# Fitting a helical minibinder to dynein light chain roadblock

A phenylalanine stands on a strand of the arthropod protein dynein light chain roadblock, its aromatic ring following directly after a short, charged loop. The surface around it, built from strands, loops and a helix, was the target for a minibinder of 63 residues.

Target sequence: MATEVEETIKRIQAHKGVMGVIIVNHEGIPIKSSLDNATSVLYSGLIGQLTEKAKNVVREMDSTNELTFLRVRSRRHEILIAPDREFILIVIQNTAD

Starting binder sequence: MSYFEELKEKAKKNPKYRKEVEKTEREIKEEKERIEKGGGSIEEYILILFYYLRYNLILLLVQ

This is the structural model for those sequences.
């Protein structure tokens, strides 16, 4: 099972333009990352705060609903954010293509 | 039997976790089949990664 997680991370990393994959626990701590530790901590903190606000928006619009996927597109990057129970998965891609 | 196989069996015998473990195993199997057929989009790999993480968490809680 741990090997399957690592293999799946490699598969995600192999997609065109993927720069990094970060898995964050419910405390906001990166538990697995393809990026250096300092970058992982910074991105996890920033994205964690953004994700909490997005979750609140979805719940405010419909209290029976829940955020399952968040995409943030900027000039240089697209950030794929998938929250689930105890984890948040973050994938960072280049936008230029 | 490996340590993880023992944990899987223990989780299936625990009524608190059995339903979730069996559901997650089914979801993993189905998503693997989809990925093999379609070559796997990034979103499909994200989904199966969550299933694996959920599974690992349950096994740790059973321990």
């Amino acid at each position: 099972m741990a090997t399957e997680v690592e293999e799946t991370i490699k598969r995600i990393q192999a997609h065109k333009g993927v720069m990094g994959v970060i898995i964050v626990n419910h405390e906001g701590i990166p538990i697995k990352s393809s990026l250096d530790n300092a970058t992982s901590v910074l991105y996890s903190g920033l994205i964690g705060q953004l994700t909490e606000k997005a979750k609140n928006v979805v719940r405010e619009m419909d209290s029976t609903n829940e955020l399952t996927f968040l995409r943030v597109r900027s000039r240089r990057h697209e950030i794929l954010i998938a929250p689930d129970r105890e984890f948040i998965l973050i994938v960072i891609q280049n936008t230029a293509d | 039997m490996s340590y993880f196989e023992e944990l899987k069996e223990k989780a299936k015998k625990n009524p608190k976790y059995r339903k979730e473990v069996e559901k997650t195993e089914r979801e993993i199997k189905e998503e693997k089949e989809r990925i093999e057929k379609g070559g796997g989009s990034i979103e499909e790999y994200i989904l199966i990664l969550f299933y694996y993480l959920r599974y690992n968490l349950i096994l740790l809680l059973v321990q």

All structures and binding effects described here were computed, and none was measured. Each step made one mutation in the best design so far, beginning with a binder that could not be placed on the target with confidence.

## Step 1: p.Arg54Ile

The mutation p.Arg54Ile, in the binder's third helix, was predicted to be harmful and was set aside. It exchanged a long, positively charged side chain for a branched hydrophobic one. Neither version had a reliable position on the target, so contacts could not explain the result.

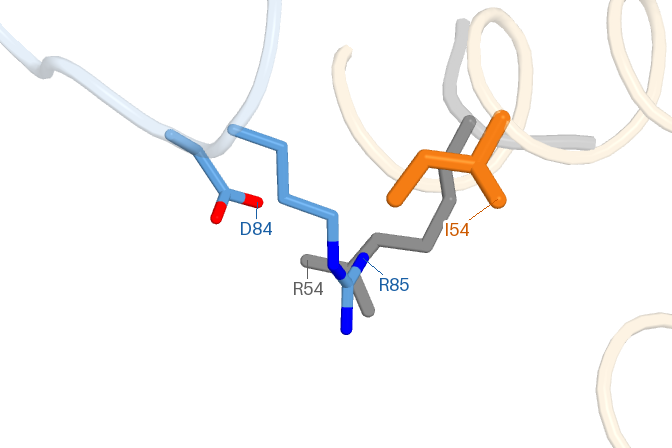
The p.Arg54Ile mutation with target Asp84 and Arg85, showing the old side chain in gray, the new one in orange and target residues in blue. Each close-up shows one of several predicted models, with close polar atoms joined by dashes; the description keeps to bonds found in a majority of the models.

## Step 2: p.Ile42Lys

In the same helix, p.Ile42Lys was expected to hurt binding. Lysine brought a flexible, charged side chain to a formerly hydrophobic position, but the placement of both binders was too uncertain to suggest a cause. The starting sequence remained the best design so far.

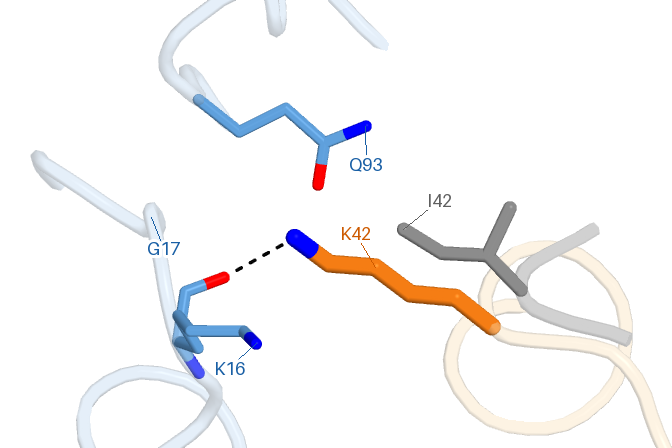
The p.Ile42Lys mutation, with the old binder laid onto the new pose and target Lys16, Gly17 and Gln93 drawn.

## Step 3: p.Ile48Leu

The mutation p.Ile48Leu was predicted to be helpful and was carried forward. The binder now had a well-defined modelled position, in which Leu48 of its third helix rested against Thr8 in the target's helix.

Isoleucine branches next to the backbone, whereas leucine branches one carbon farther out and generally suits a helix better. Either shape or helix preference may have contributed, although the contact with target Thr8 hardly explained why the whole binder settled into place.

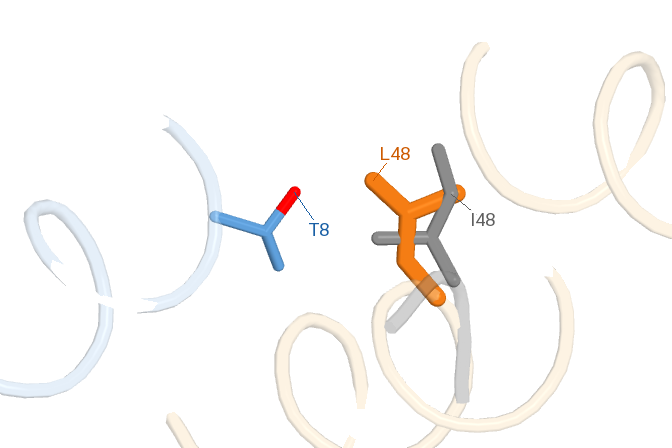
The p.Ile48Leu mutation beside target Thr8.

## Step 4: p.Leu49Glu

At the next position, p.Leu49Glu was expected to hurt greatly, and leucine was retained. Binder Leu49 had lain between Val5, Thr8, Ile9 and Ile12 of the target's helix and Ile23 and Leu89 of its strands. With glutamate, the complex could no longer be modelled reliably. This largely hydrophobic pocket probably offered little to compensate a carboxylate for leaving water.

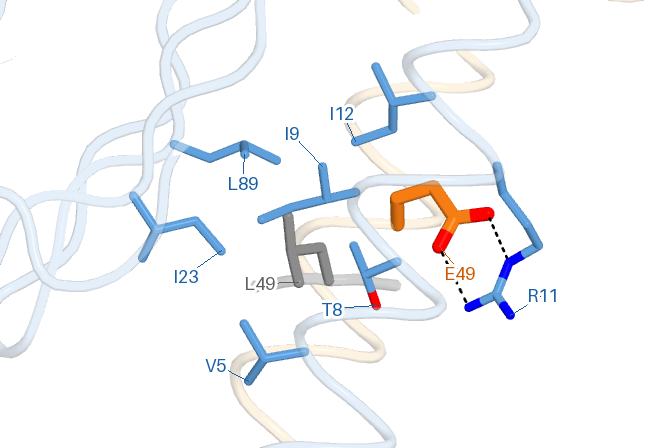
The p.Leu49Glu mutation among target Val5, Thr8, Ile9, Arg11, Ile12, Ile23 and Leu89.

## Step 5: p.Tyr45Phe

Removing a hydroxyl group through p.Tyr45Phe was predicted to be harmful, so tyrosine stayed. In the binder's third helix, Tyr45 had contacted target Thr8, Arg11, Ile12 and His15 and formed a hydrogen bond to Arg11. The phenylalanine variant had no dependable placement. Because the ring was preserved, the loss plausibly reflected the hydroxyl's ability to hydrogen bond at the polar rim of the site.

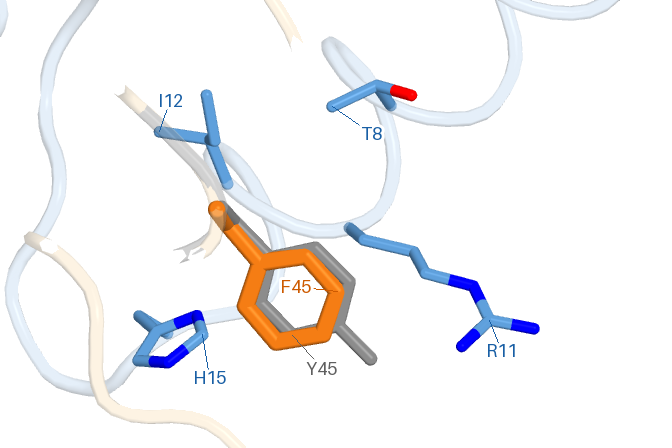
The p.Tyr45Phe mutation with target Thr8, Arg11, Ile12 and His15.

## Step 6: p.Ile46Ala

The mutation p.Ile46Ala was predicted to be harmless, but it offered no clear gain and was not kept. Binder Ile46 had reached from the third helix to target Phe69, Leu80 and Val91, whereas alanine only grazed target Ile12 and Leu89.

Elsewhere, binder Ile42 lost contact with target Ile12. Binder Arg54 came to rest against target Arg85, and binder Lys23 brought its positive charge near that same arginine. These shifts may have balanced out, or the isoleucine's packing may simply have contributed little.

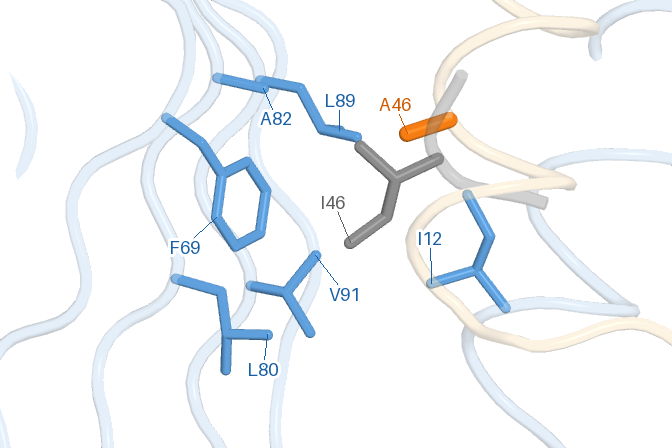
The p.Ile46Ala mutation with target Ile12, Phe69, Leu80, Ala82, Leu89 and Val91.

## Step 7: p.Leu53Val

Shortening a third-helix side chain with p.Leu53Val was expected to help, and this variant became the best design so far. Leucine had touched target Val5, Ile23, Leu89 and Phe87, the phenylalanine beside the charged loop. Valine kept these partners except for Leu89. Meanwhile, binder Arg54 gained contact with target Phe87, and binder Leu57 parted from target Glu86.

A more compact hydrophobic side chain may have let the helix sit more comfortably against the target's strands.

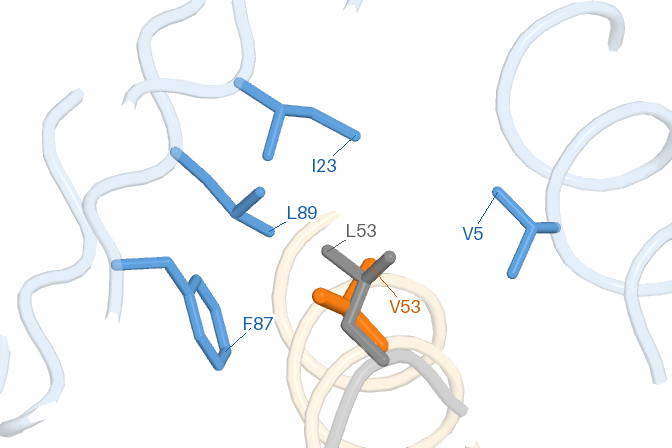
The p.Leu53Val mutation among target Val5, Ile23, Phe87 and Leu89.

## Step 8: p.Ile46Val

The mutation p.Ile46Val was expected to make little difference, and isoleucine remained. Valine preserved the contact with target Phe69 and exchanged target Leu80 and Val91 for Leu89. Together with the alanine result, this suggested that binder position 46 tolerated nonpolar side chains of several sizes despite lying in the interface.

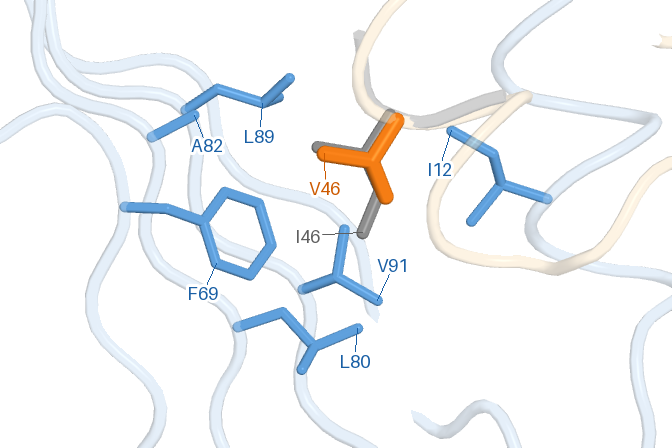
The p.Ile46Val mutation with target Ile12, Phe69, Leu80, Ala82, Leu89 and Val91.

## Step 9: p.Val53Ser

The exchange p.Val53Ser was predicted to be very harmful and was discarded. Binder Val53 had nestled against target Val5, Ile23 and Phe87, while the serine variant could not be positioned with confidence. Serine offered less nonpolar surface, and those target side chains could not hydrogen bond to its hydroxyl. A small residue apparently needed to be hydrophobic to suit this patch.

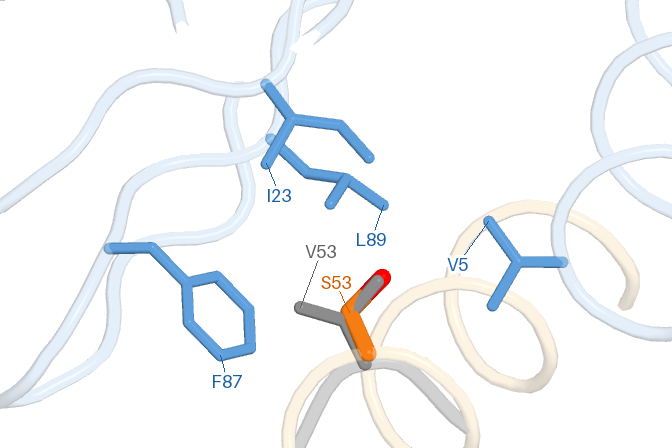
The p.Val53Ser mutation with target Val5, Ile23, Phe87 and Leu89.

## Step 10: p.Leu57Phe

One turn farther along the third helix, p.Leu57Phe was predicted to be helpful and joined the retained mutations. Leucine had contacted only target Phe87. Phenylalanine kept that partner and also reached target Ile31 and Glu86. Its broad ring probably covered this edge of the site more fully, and pairing with an aromatic neighbor may have added to the benefit.

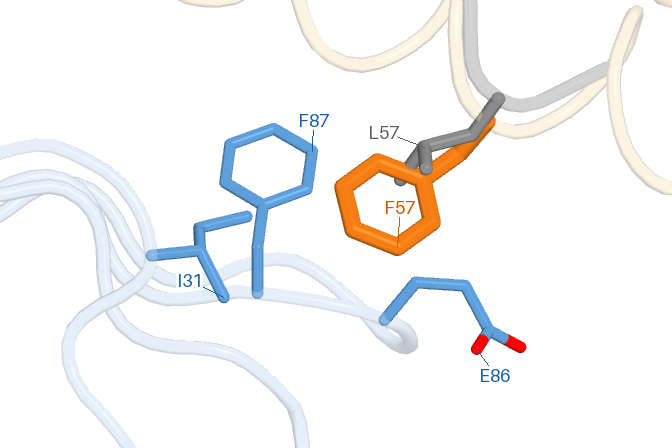
The p.Leu57Phe mutation beside target Ile31, Glu86 and Phe87.

## Step 11: p.Leu49Arg

The mutation p.Leu49Arg was expected to hurt severely, leaving the best design so far unchanged. Binder Leu49 had been surrounded by target Val5, Thr8, Ile9, Ile12 and Leu89, and arginine left the binding arrangement uncertain. Both a negative and a positive side chain had now fared badly here, which pointed to the cost of burying either charge. Arginine's length may have been a further burden.

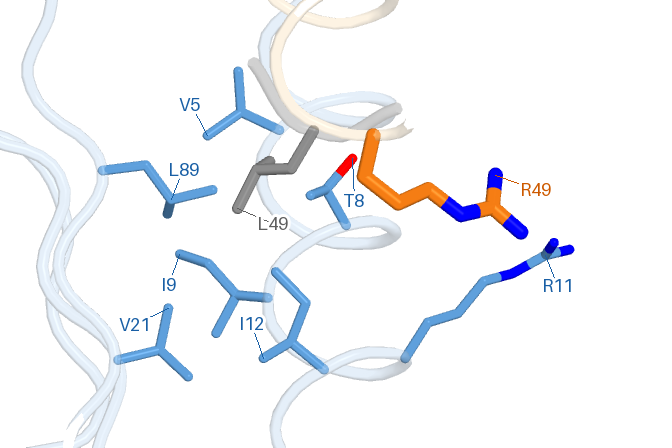
The p.Leu49Arg mutation among target Val5, Thr8, Ile9, Arg11, Ile12, Val21 and Leu89.

## Step 12: p.Val53Glu

Introducing an acid with p.Val53Glu was predicted to be strongly harmful, and valine was kept. Its contacts with target Val5, Ile23 and Phe87 gave way to a complex with no trustworthy geometry. Glutamate is larger than valine and serine is smaller, so their shared polarity was a likelier explanation than size alone.

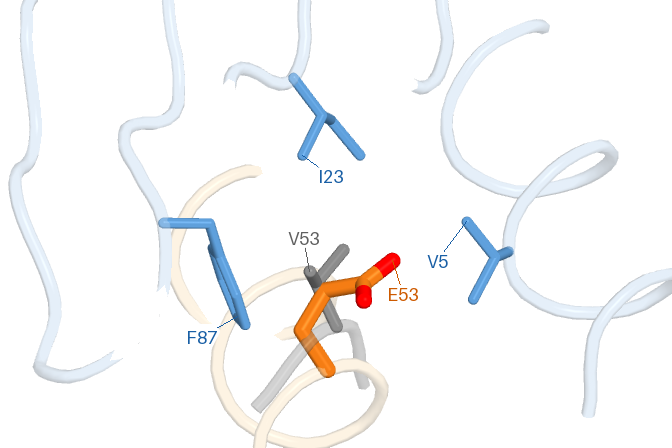
The p.Val53Glu mutation with target Val5, Ile23 and Phe87.

## Step 13: p.Phe50Val

The mutation p.Phe50Val, in the middle of the third helix, was expected to help and was carried forward. Phenylalanine had lain across target Ala82, Pro83, Asp84 and Phe87, whereas valine touched target Asp84 and Leu89.

The effects spread along the interface. Binder Glu43 and Ile46 gained contact with target Phe69, and binder Lys23 approached the similarly charged target Arg85. Binder Val53, Arg54 and Phe57 lost their respective contacts with target Val5, Phe87 and Ile31. Removing the bulky ring may have let the helix settle toward target Phe69, but these mixed changes gave no single clear explanation.

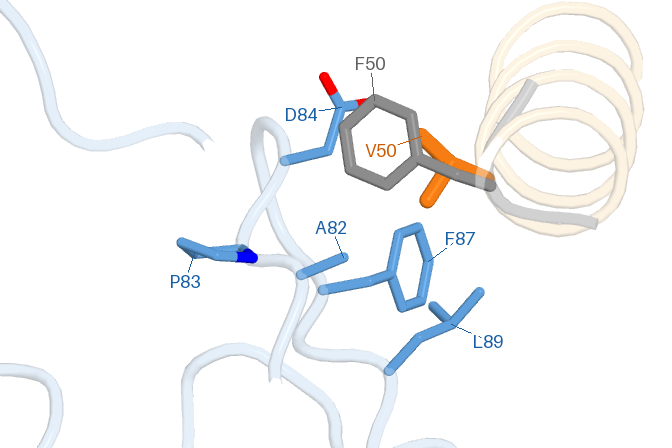
The p.Phe50Val mutation with target Ala82, Pro83, Asp84, Phe87 and Leu89.

## Step 14: p.Phe4Trp

In the binder's first helix, p.Phe4Trp was predicted to be neutral and was not adopted. Both rings rested on target Met1. Binder Val53 regained contact with target Val5, and binder Lys23 moved away from target Arg85, without an overall advantage. The larger ring found no new partner at the target's amino terminus, which may be why it added nothing.

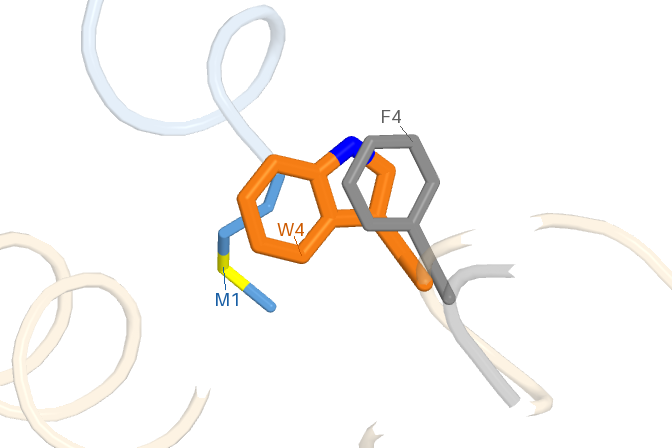
The p.Phe4Trp mutation beside target Met1.

## Step 15: p.Asn56Trp

Enlarging a third-helix side chain with p.Asn56Trp was expected to hurt, so asparagine stayed. Binder Asn56 had lain against target Met1, which tryptophan only brushed despite its size.

Binder Val50 and Arg54 gained contact with target Phe87, as did binder Val53 with target Val5, while binder Lys23 and Arg54 drew away from target Arg85. Several of these changes looked favorable, so the contacts did not readily explain the outcome. One possibility was that the large ring remained exposed without replacing the packing that asparagine had supplied.

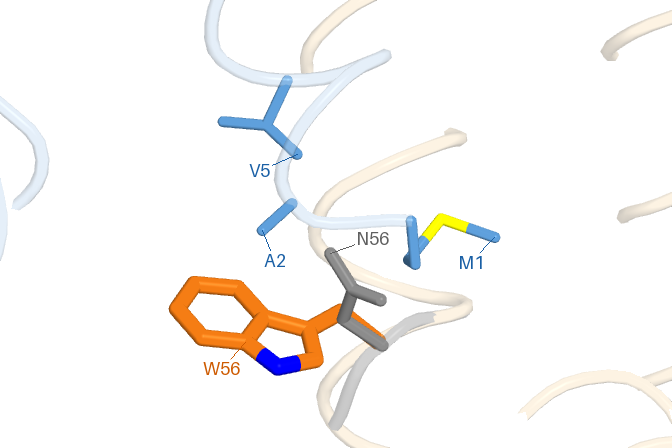
The p.Asn56Trp mutation with target Met1, Ala2 and Val5.

## Step 16: p.Arg54Ala

The mutation p.Arg54Ala was predicted to be very harmful and was rejected. Binder Arg54 had formed a salt bridge with target Asp84 and leaned against target Arg85, despite the two arginines' like charges. Alanine scarcely reached target Asp84, Arg85 and Phe87, and a new salt bridge from binder Glu27 to target Arg85 did not make up the difference.

Isoleucine had also been unfavorable at this position in the starting binder. Both results fitted a need for arginine's reach and positive charge.

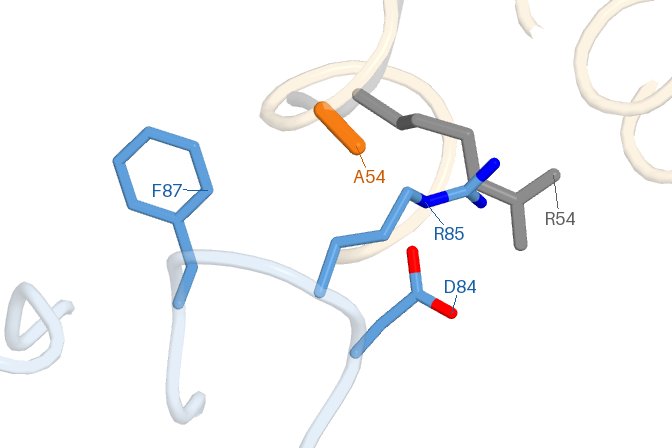
The p.Arg54Ala mutation with target Asp84, Arg85 and Phe87.

## The resulting design

The best design overall combined p.Ile48Leu, p.Phe50Val, p.Leu53Val and p.Leu57Phe, all in the third helix. It was predicted to be far better than the starting binder, and its interface was modelled with confidence.

Final binder sequence: MSYFEELKEKAKKNPKYRKEVEKTEREIKEEKERIEKGGGSIEEYILLLVYYVRYNFILLLVQ

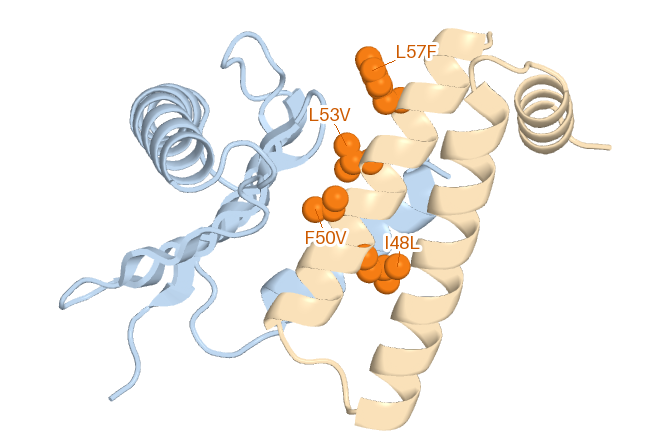
The whole final complex, with the target in pale blue, the binder in pale orange and side chains that differ from the start as orange spheres.

## What the predictions favored

The predictions favored a helix that presented a hydrophobic center to the target's helix and strands. That center called for leucine at binder position 49, in the pocket lined by target Val5, Ile9, Ile12 and Leu89, and a compact valine at position 53, against target Ile23 and Phe87. Nearby, valine was preferred to phenylalanine at binder position 50, while leucine suited position 48 beside target Thr8 and an aromatic ring suited position 57 beside target Phe87.

Polar groups were favored where they had partners, with binder Tyr45 hydrogen bonding to target Arg11 and binder Arg54 pairing with target Asp84. The final model also held salt bridges from binder Glu20 and Glu43 to target Arg85 and Arg71, respectively, though no mutation tested them. Binder position 46 accepted smaller nonpolar residues, and position 4 accepted a larger ring.

The predictions weighed against lysine at binder position 42, phenylalanine at 45, isoleucine at 54 and tryptophan at 56. Above all, they favored keeping charge out of position 49, keeping polar side chains out of position 53, and preserving the long, positive side chain at position 54.